Antibody Fv substitutions against glucan 1,6-alpha-glucosidase

The target was glucan 1,6-alpha-glucosidase from Lacticaseibacillus paracasei subsp. paracasei, possibly a single domain of it. Its site comprised helices, an adjoining polar loop and largely hydrophobic strands.

Target sequence: MNVEAALAAPESVFYTYQQLIALRHEHDIVVHGAFTLLATVPGVMAYYRTLGTARWLVVANLTATIQPFHLPAPLKQVLITNLPGTPGETLAPYQTFAAVID

Starting Fv: VH: EVHLVESGGALVKPGGSLKLSCAASGFTSIILAMSWVRQTPDKRLEWVATILFDGSSTYYPDSVKGQFTISRDNAKNTLYLQMSSLKSEDTAMYYCSIDDLFSDVYWGQGTSVTVSS VL: DVLMTQTPLSLPVSLGDQASISCKSSQSLLLNGSVSLLEWYLQKPGQSPKLLVYKASNRYSGVPDRFSGSGSGTDFTLKISRVEAEDLGTYYCFQLTHLPLAFGGGTKLEIK

Predicted starting complex, target first:
């Protein structure tokens, strides 16, 4: 992969990794929030981080195929995403996002 | 308790091939990145490969691109480094390292590779 | 490629001294202008490297508060307020903002 092209593409997997690193310890909820794993289809990982009334949803499709995923509540704010657009009823291959959720 | 155990290091002749393994156990979180880092005899650390959470996005410096291949077996939580066309400058201690979603970073104890006639 | 330059190469100290180690990068390590993806590691003799500081200034879990990272962009510093025997070893900075990923050349903290 061309390094310049990878860093210039906002949806690149490498850039998503960097954004997840950047969120570390910037928010008490990432460090101290209670962890709750959601039930998903194989190959999809989803969990909450909850601290007080604040809740983040983190979702990753770890497969090369489209996977079903149902949002448990409306998203308030997308914090990180590796692909453009709003998450719907499915996750694109390798789609990963972190968002504030109600 | 998280453990990383590297294996497969050996003495090989120039031009030879070697496959390193790193077995990871004790993880309860998503692994964001798995990497190989080598330490040469002069104690310099050099990043040599990373594979990301998708199991297919791989990155290498030019010094080993085309020579080394990183891969992982998610079912076994095992990281591999396939090395070919080995040269004397590839002599090093090879460490695996894992970076997970909870901001934890783990390193193994290393496996030694010596490339010598 | 980003060049990571550490100074000094060797830092002799007495126990209880303050120590300061510099890391400079040839390019800014800010990701989108906000956070510098710069880490500090300590490698004690016979051991693998251990993370001390991430994102330039955040101490990793279990790291004593005598360690302090600072800096942004291209100039970074690791300070040890009162050196203890367990702090001896080689310190490396490492950047994750640009591919290829790169370590500094190391600073050996040793007794005078």
């Amino acid at each position: 992969m061309n390094v310049e092209a990878a860093l210039a593409a906002p949806e690149s997997v490498f850039y998503t990794y960097q954004q997840l690193i950047a969120l570390r310890h910037e928010h008490d909820i990432v460090v101290h929030g209670a962890f709750t794993l959601l039930a998903t289809v194989p190959g999809v990982m989803a969990y909450y981080r909850t601290l007080g009334t604040a809740r983040w949803l983190v979702v990753a499709n770890l497969t090369a195929t489209i996977q079903p995923f149902h949002l448990p509540a409306p998203l308030k704010q997308v914090l990180i995403t590796n692909l453009p657009g709003t998450p719907g009823e499915t996750l694109a291959p390798y789609q990963t996002f972190a968002a504030v959720i109600d | 308790e998280v453990h990383l155990v590297e294996s497969g290091g050996a003495l090989v002749k120039p031009g030879g091939s070697l496959k390193l393994s790193c077995a990871a156990s004790g993880f309860t979180s998503i692994i964001l990145a798995m990497s190989w880092v080598r330490q040469t005899p002069d104690k310099r650390l050099e990043w040599v490969a990373t594979i990301l959470f998708d199991g297919s996005s791989t990155y290498y410096p030019d010094s080993v691109k085309g020579q080394f291949t990183i891969s992982r077996d998610n079912a076994k939580n095992t990281l591999y480094l396939q090395m070919s066309s080995l040269k004397s400058e590839d002599t090093a201690m090879y460490y695996c390292s894992i970076d997970d979603l909870f901001s934890d970073v783990y390193w193994g104890q290393g496996t030694s590779v010596t490339v010598s006639s | 490629d980003v060049l990571m330059t550490q100074t000094p190469l060797s830092l002799p100290v007495s126990l209880g001294d303050q120590a300061s180690i510099s890391c400079k990068s040839s390019q800014s390590l800010l990701l989108n202008g906000s956070v510098s993806l710069l880490e500090w590691y300590l490698q004690k003799p016979g051991q693998s490297p251990k993370l001390l500081v991430y994102k330039a200034s955040n101490r990793y879990s279990g790291v004593p508060d005598r360690f302090s990272g600072s800096g942004s962009g291209t100039d970074f510093t690791l300070k040890i307020s009162r050196v203890e025997a367990e702090d001896l070893g080689t310190y490396y900075c490492f950047q994750l903002t640009h591919l290829p990923l790169a370590f500094g050349g190391g600073t050996k903290l040793e007794i005078k």

Binder residues are marked HC (heavy chain) or LC (light chain) and numbered sequentially along each chain; unmarked residues belong to the target. All structures and outcomes came from computed predictions, not measurements. Each mutant was built on and compared with the working design, the best so far.

1. HC A33F, LC T97Q and LC L99D replaced residues touching Tyr17, Gln18 and Phe14, respectively. Together they were a predicted loss for binding. No reliable pose emerged, though phenylalanine may have been too bulky beside Tyr17.

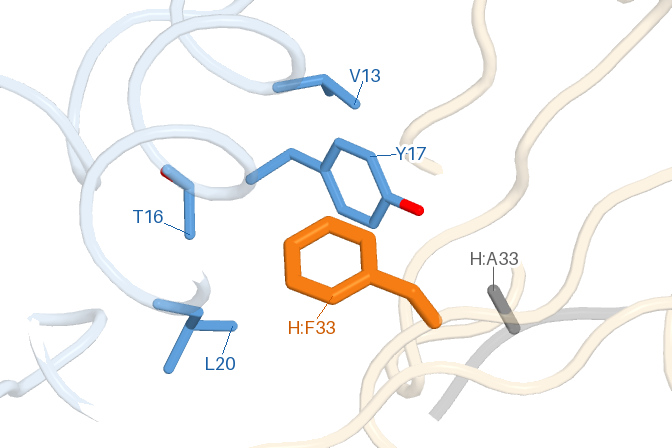
HC A33F near Val13, Tyr17 and Leu20, with the old side chain gray, the new one orange and target residues blue. The close-ups each come from a single predicted structure, whose polar contacts are dashed; the text counts only contacts that most of the models share.

2. HC S29G and LC Y60S altered residues without lasting target contacts. Predicted affinity stayed about level with the working design. Neither replacement engaged the target, probably explaining the tolerance, although HC Ser103 left Arg24.

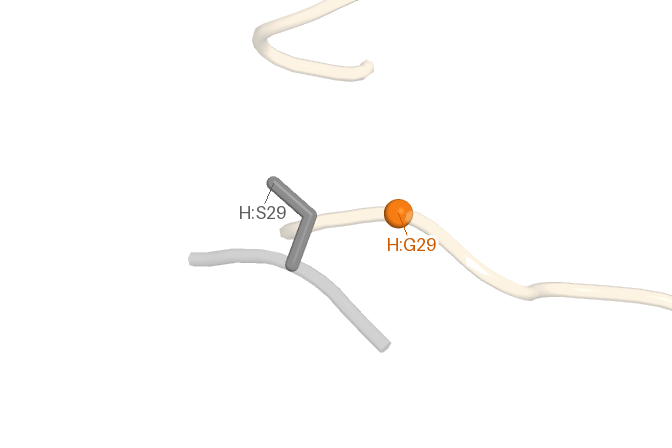
HC S29G, with no target residue close enough to draw.

3. HC L52I changed a leucine against Val13, Phe14 and Tyr17, while LC K55Y replaced a lysine hydrogen-bonded to the Ala22 and Arg24 backbones. Following these substitutions, the target was predicted to be bound less well. The pose was uncertain; tyrosine may have failed to replace lysine's bonds.

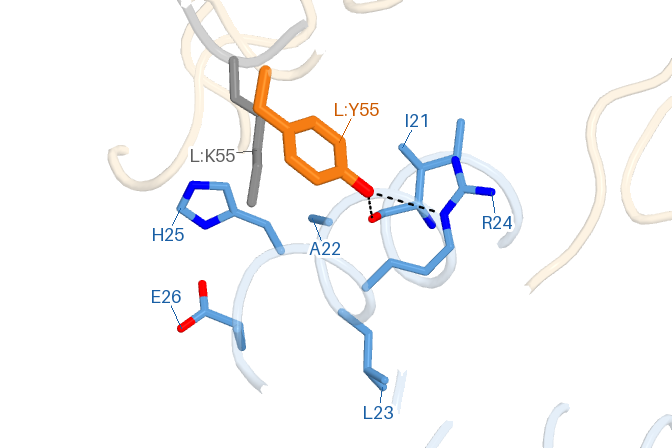
LC K55Y near Ala22, Arg24 and His25.

4. HC Y59F altered a ring against Phe14; HC V105T and LC S61T changed residues lacking stable contacts. With these in place, the modelled binder roughly matched the working design. HC Phe59 kept Phe14 and added Pro10, suggesting the hydroxyl was dispensable here. The threonines only grazed Arg24 and Val31.

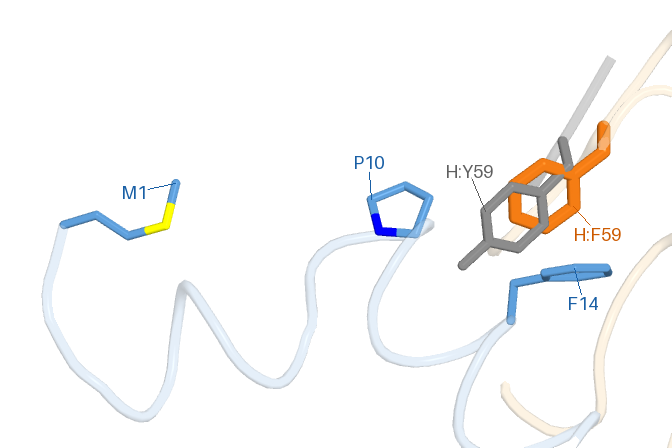
HC Y59F near Pro10 and Phe14.

5. HC S103T changed a contact with Arg24, and LC L96D and LC T97S changed residues whose backbones hydrogen-bonded to Gln18. The set was computed to be binding-neutral. Both bonds survived, plausibly because they needed no particular side chain. LC Asp96 reached Tyr17 and Ile21, HC Thr103 brushed Glu26, and gains elsewhere apparently offset losses.

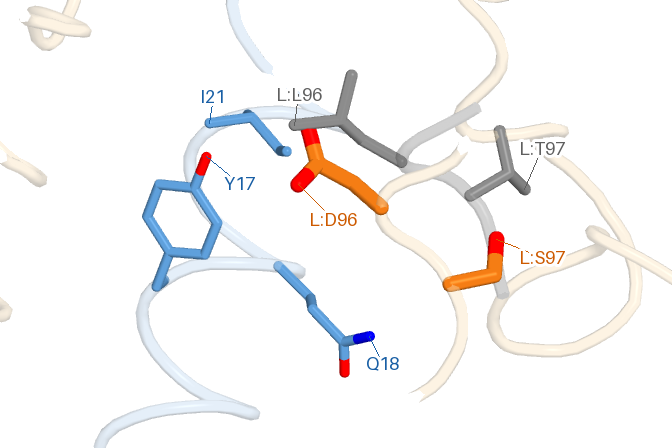
LC L96D and LC T97S near Tyr17, Gln18 and Ile21.

6. HC A33G trimmed a residue against Tyr17, HC D100L replaced one whose backbone bonded to Arg24, and LC S61T changed one without steady contact. Predicted affinity improved greatly, and this mutant became the working design. HC Gly33 grazed Tyr17 and the other two held no contact, but the pose shifted: HC Phe102 left Phe35 for a pocket of Leu23, Val58, Ile80, Phe97 and Ala98. Burying that ring probably helped, though no single substitution could be credited.

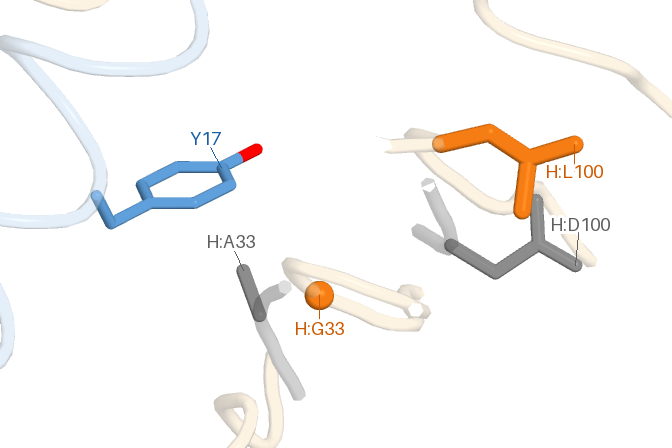
HC A33G and HC D100L with Tyr17.

7. HC F102V shrank that pocket residue, HC I30L altered a contact with Met45 and Tyr47, and HC D104S changed a residue skimming Arg24. Following these substitutions, far weaker binding was predicted. HC Val102 lay against Phe35, HC Leu30 kept only Met45, and HC Ser104 met Arg24. Vacating the pocket was the likeliest cost.

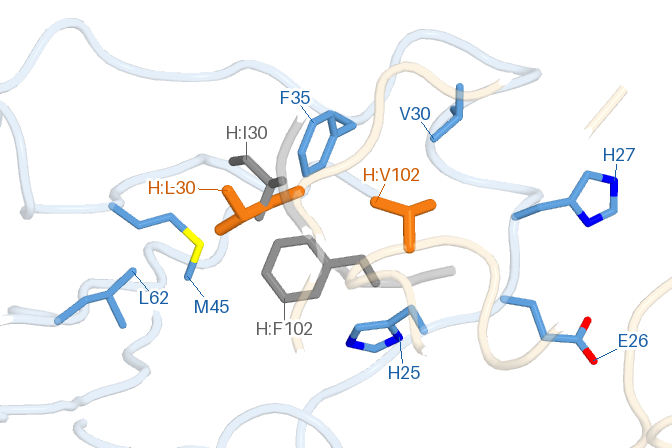
HC F102V and HC I30L near Val30, Phe35 and Met45, with the old binder overlaid on the new pose.

8. HC F53L removed a ring touching Val13, Thr16, Tyr17, Leu62 and Tyr94; HC D54Y and LC L99Y changed contacts with Val13 and Phe14, respectively. With these in place, the modelled binder underperformed the working design. In a shifted pose, HC Leu53 met Asn82, HC Tyr54 took over Leu62 and Tyr94, and LC Tyr99 disengaged. The relocated ring apparently could not also hold the helix.

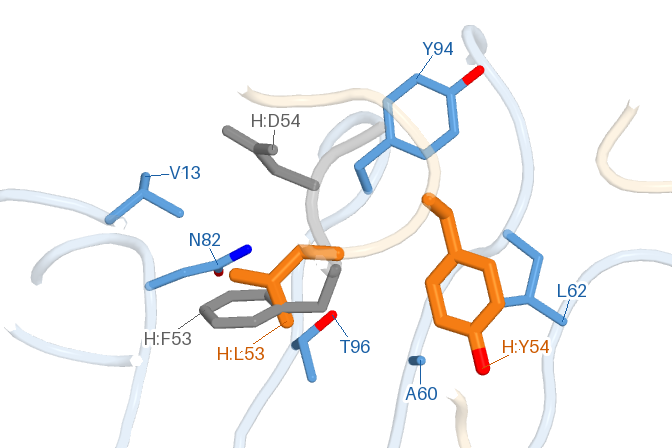
HC F53L and HC D54Y near Leu62, Asn82 and Tyr94, with the old binder overlaid on the new pose.

9. HC S57T changed a contact with Val13, while HC V105T and LC L101Y replaced residues grazing Arg24 and Phe14, respectively. The combination was a predicted gain for binding and was carried forward. HC Thr57 added Pro10, HC Thr105 hydrogen-bonded to Arg24, and LC Tyr101 rested against Phe14. Any could have helped; the Arg24 bond, absent in mutant 4, perhaps required the newer pose.

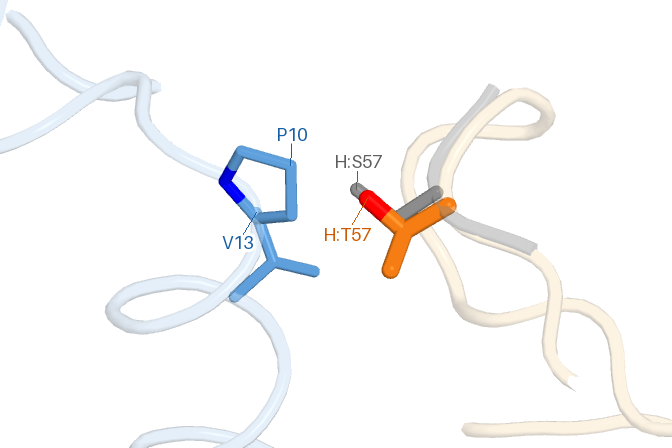
HC S57T near Pro10 and Val13.

10. LC Y54S, LC K55F and LC T97I replaced residues contacting His25, Ala22 and Gln18, respectively. Predicted affinity fell far below that of the working design. No dependable pose was obtained, but phenylalanine's inability to donate lysine's hydrogen bond may have contributed, echoing mutant 3.

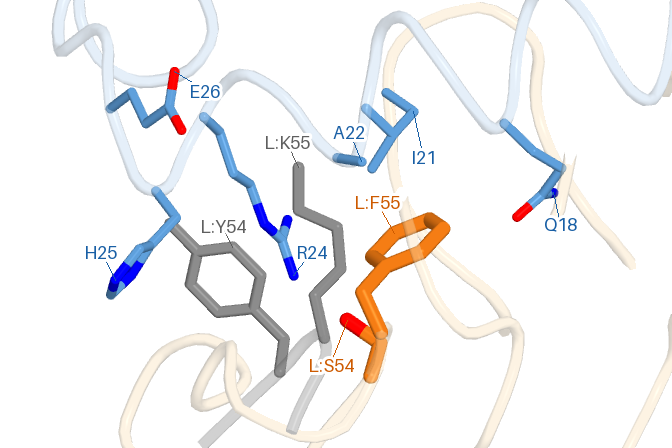
LC K55F and LC Y54S near Ala22, Arg24 and His25.

11. HC F53L and HC F102G removed the helix-contacting and pocket rings, and HC L101I altered a contact with Leu20 and Thr96. Following these substitutions, the target was expected to be bound far worse. The binder could not be placed confidently, plausibly because so much hydrophobic surface was gone.

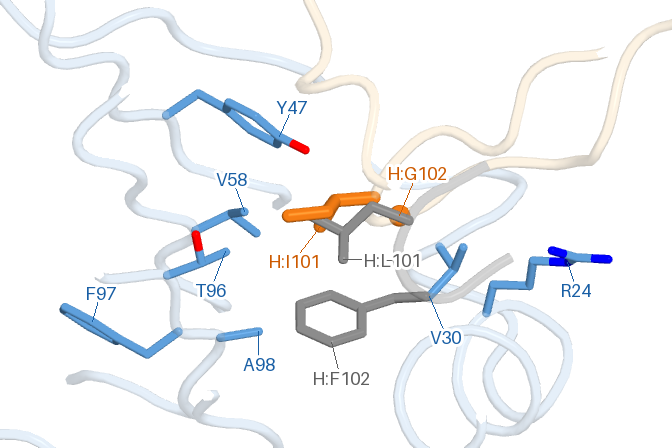
HC F102G and HC L101I near Val58, Thr96 and Phe97.

12. HC F102Q made the pocket residue polar, LC E39L removed a salt bridge to Arg24, and LC Y101N replaced a ring against Phe14. With these in place, the modelled binder fell far short of the working design. Its pose was unresolved; burying an amide and depriving Arg24 of a countercharge could both have been costly.

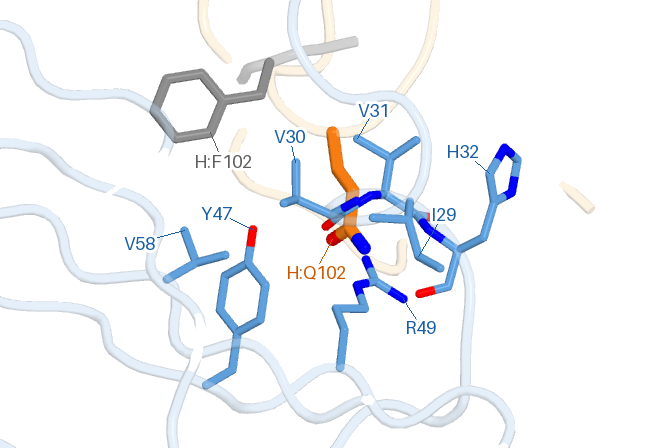
HC F102Q near Val30, Tyr47 and Val58, overlaid on the earlier design's pose.

13. HC T28H replaced a residue touching Phe35 and hydrogen-bonded to Arg49, HC S29D one grazing Tyr47 and Arg49, and HC Y59V one against Phe14. These were a large predicted loss for binding. HC His28 kept only Phe35, HC Asp29 brushed Tyr47 without pairing with Arg49, and HC Val59 lost Phe14. The missing hydrogen bonds and aromatic contact probably both mattered.

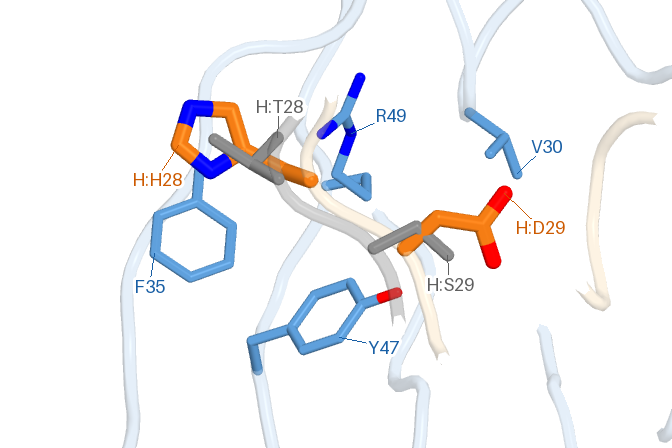
HC T28H and HC S29D near Phe35, Tyr47 and Arg49.

14. HC I30L altered the contact with Met45 and Tyr47, and HC T105L replaced a hydrogen-bond partner of Arg24. Predicted affinity diminished relative to the working design. HC Leu30 traded Tyr47 for Leu62, and HC Leu105, lacking a hydroxyl, merely skimmed Arg24. Either could explain the decline.

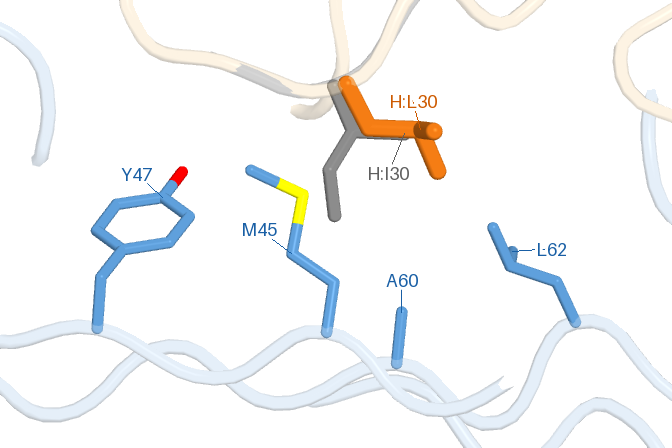
HC I30L near Met45, Tyr47 and Leu62.

15. LC L31M changed a contact with Gln18, LC K55R the donor to the Ala22 backbone, and LC Y60S a residue grazing His25. Following these substitutions, the target was predicted to be bound about as well. LC Met31 kept Gln18, LC Ser60 brushed Glu26, and LC Arg55 bonded to the Ala22 and Arg24 backbones, suggesting that either cationic donor served.

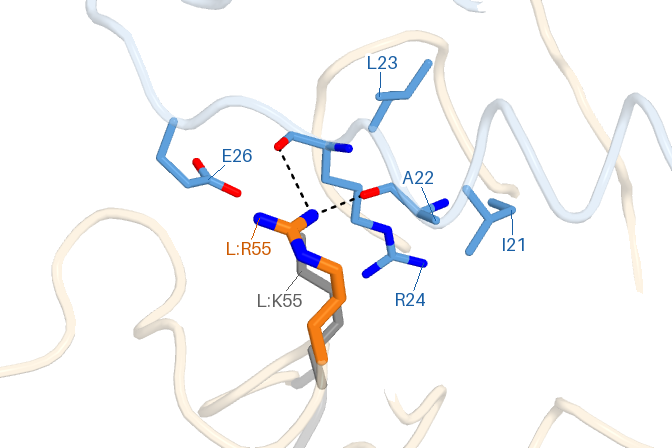
LC K55R near Ala22 and Arg24.

16. HC D104S and LC Y54Q replaced residues contacting His25, the former through a hydrogen bond, and LC L31H changed the leucine against Gln18. With these in place, the modelled binder greatly underperformed the working design. Without a trustworthy pose, disrupted packing around His25 remained a tentative explanation.

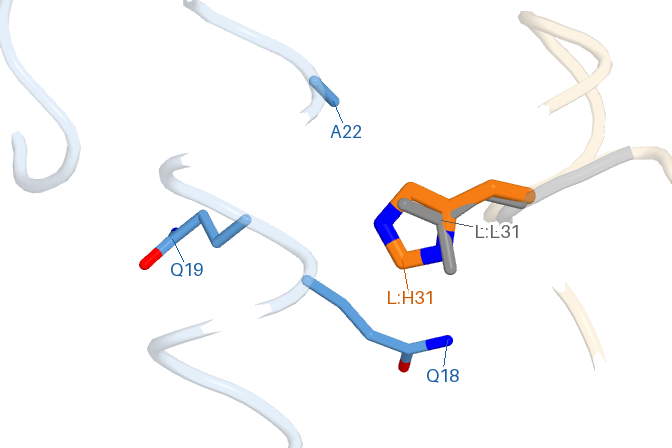
LC L31H near Gln18, Gln19 and Ala22, overlaid on the earlier design's pose.

17. HC F53M replaced the ring spanning the helix, Leu62 and Tyr94, while LC T97S changed a residue backbone-bonded to Gln18. The pair was a large predicted loss for binding. HC Met53 reached only Thr16, Tyr17 and Leu20. LC Ser97 kept its bond, as in the neutral mutant 5, making the missing ring the likelier cause.

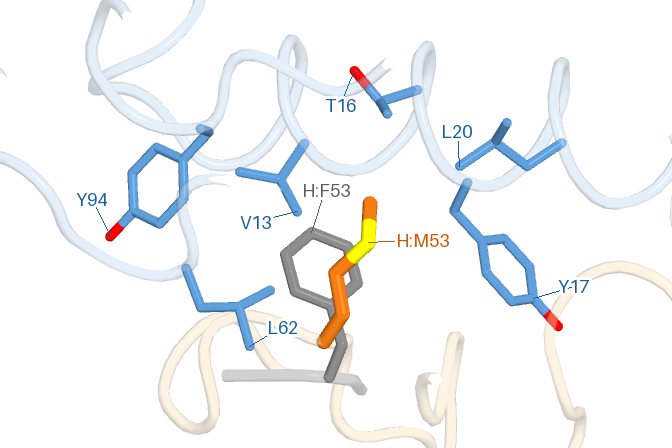
HC F53M near Val13, Tyr17, Leu62 and Tyr94.

18. HC S29G changed the serine grazing Tyr47 and Arg49, and LC T97N the threonine backbone-bonded to Gln18. Predicted affinity improved over the working design, and both were kept. HC Gly29 lightly touched Phe35, Met45, Tyr47 and Arg49, and LC Asn97 retained its bond. HC Ser103 and LC Tyr54 engaged Arg24 as HC Asp104 released His25. The substituted residues' own contacts did not explain the gain.

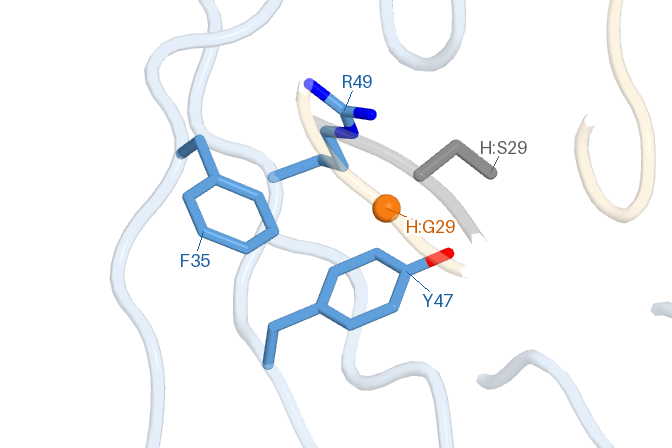
HC S29G near Phe35, Tyr47 and Arg49.

Mutant 18 was the best overall, predicted to bind far better than the starting Fv. It carried HC S29G, A33G, S57T, D100L and V105T, with LC S61T, T97N and L101Y.

Final Fv: VH: EVHLVESGGALVKPGGSLKLSCAASGFTGIILGMSWVRQTPDKRLEWVATILFDGSTTYYPDSVKGQFTISRDNAKNTLYLQMSSLKSEDTAMYYCSIDLLFSDTYWGQGTSVTVSS VL: DVLMTQTPLSLPVSLGDQASISCKSSQSLLLNGSVSLLEWYLQKPGQSPKLLVYKASNRYTGVPDRFSGSGSGTDFTLKISRVEAEDLGTYYCFQLNHLPYAFGGGTKLEIK

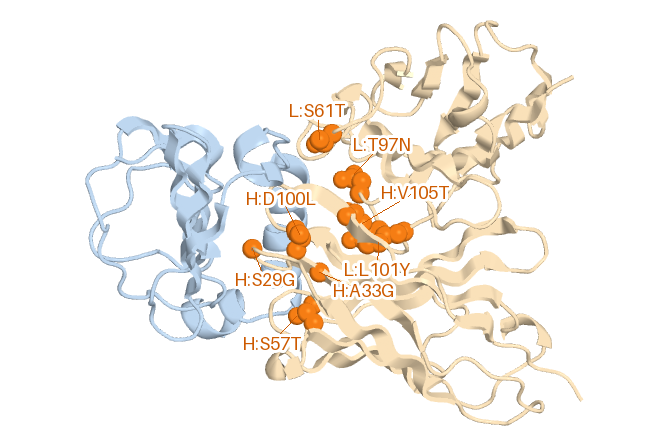
The final complex, with the target pale blue, the binder pale orange and side chains differing from the start as orange spheres.

The predictions favored two aromatic anchors: HC Phe102 in the hydrophobic pocket, and HC Phe53 bridging the helix to Leu62 and Tyr94. HC Ile30 covered Met45 and Tyr47, HC Leu52 and a ring at HC 59 covered Phe14, and glycine at HC 33 suited the space beside Tyr17. Polar groups called for matching partners: HC Asp99, HC Thr105 and LC Glu39 for Arg24, HC Thr28 for Arg49, and lysine or arginine at LC 55 for the Ala22 backbone. LC 97 held Gln18 through its backbone and accepted small polar residues.

The predictions disfavored smaller or non-aromatic anchors, bulk at HC 33, leucine at HC 30, aromatics at LC 55 and removal of these arginine partners. Because every mutant combined substitutions, each single-position preference remained an inference.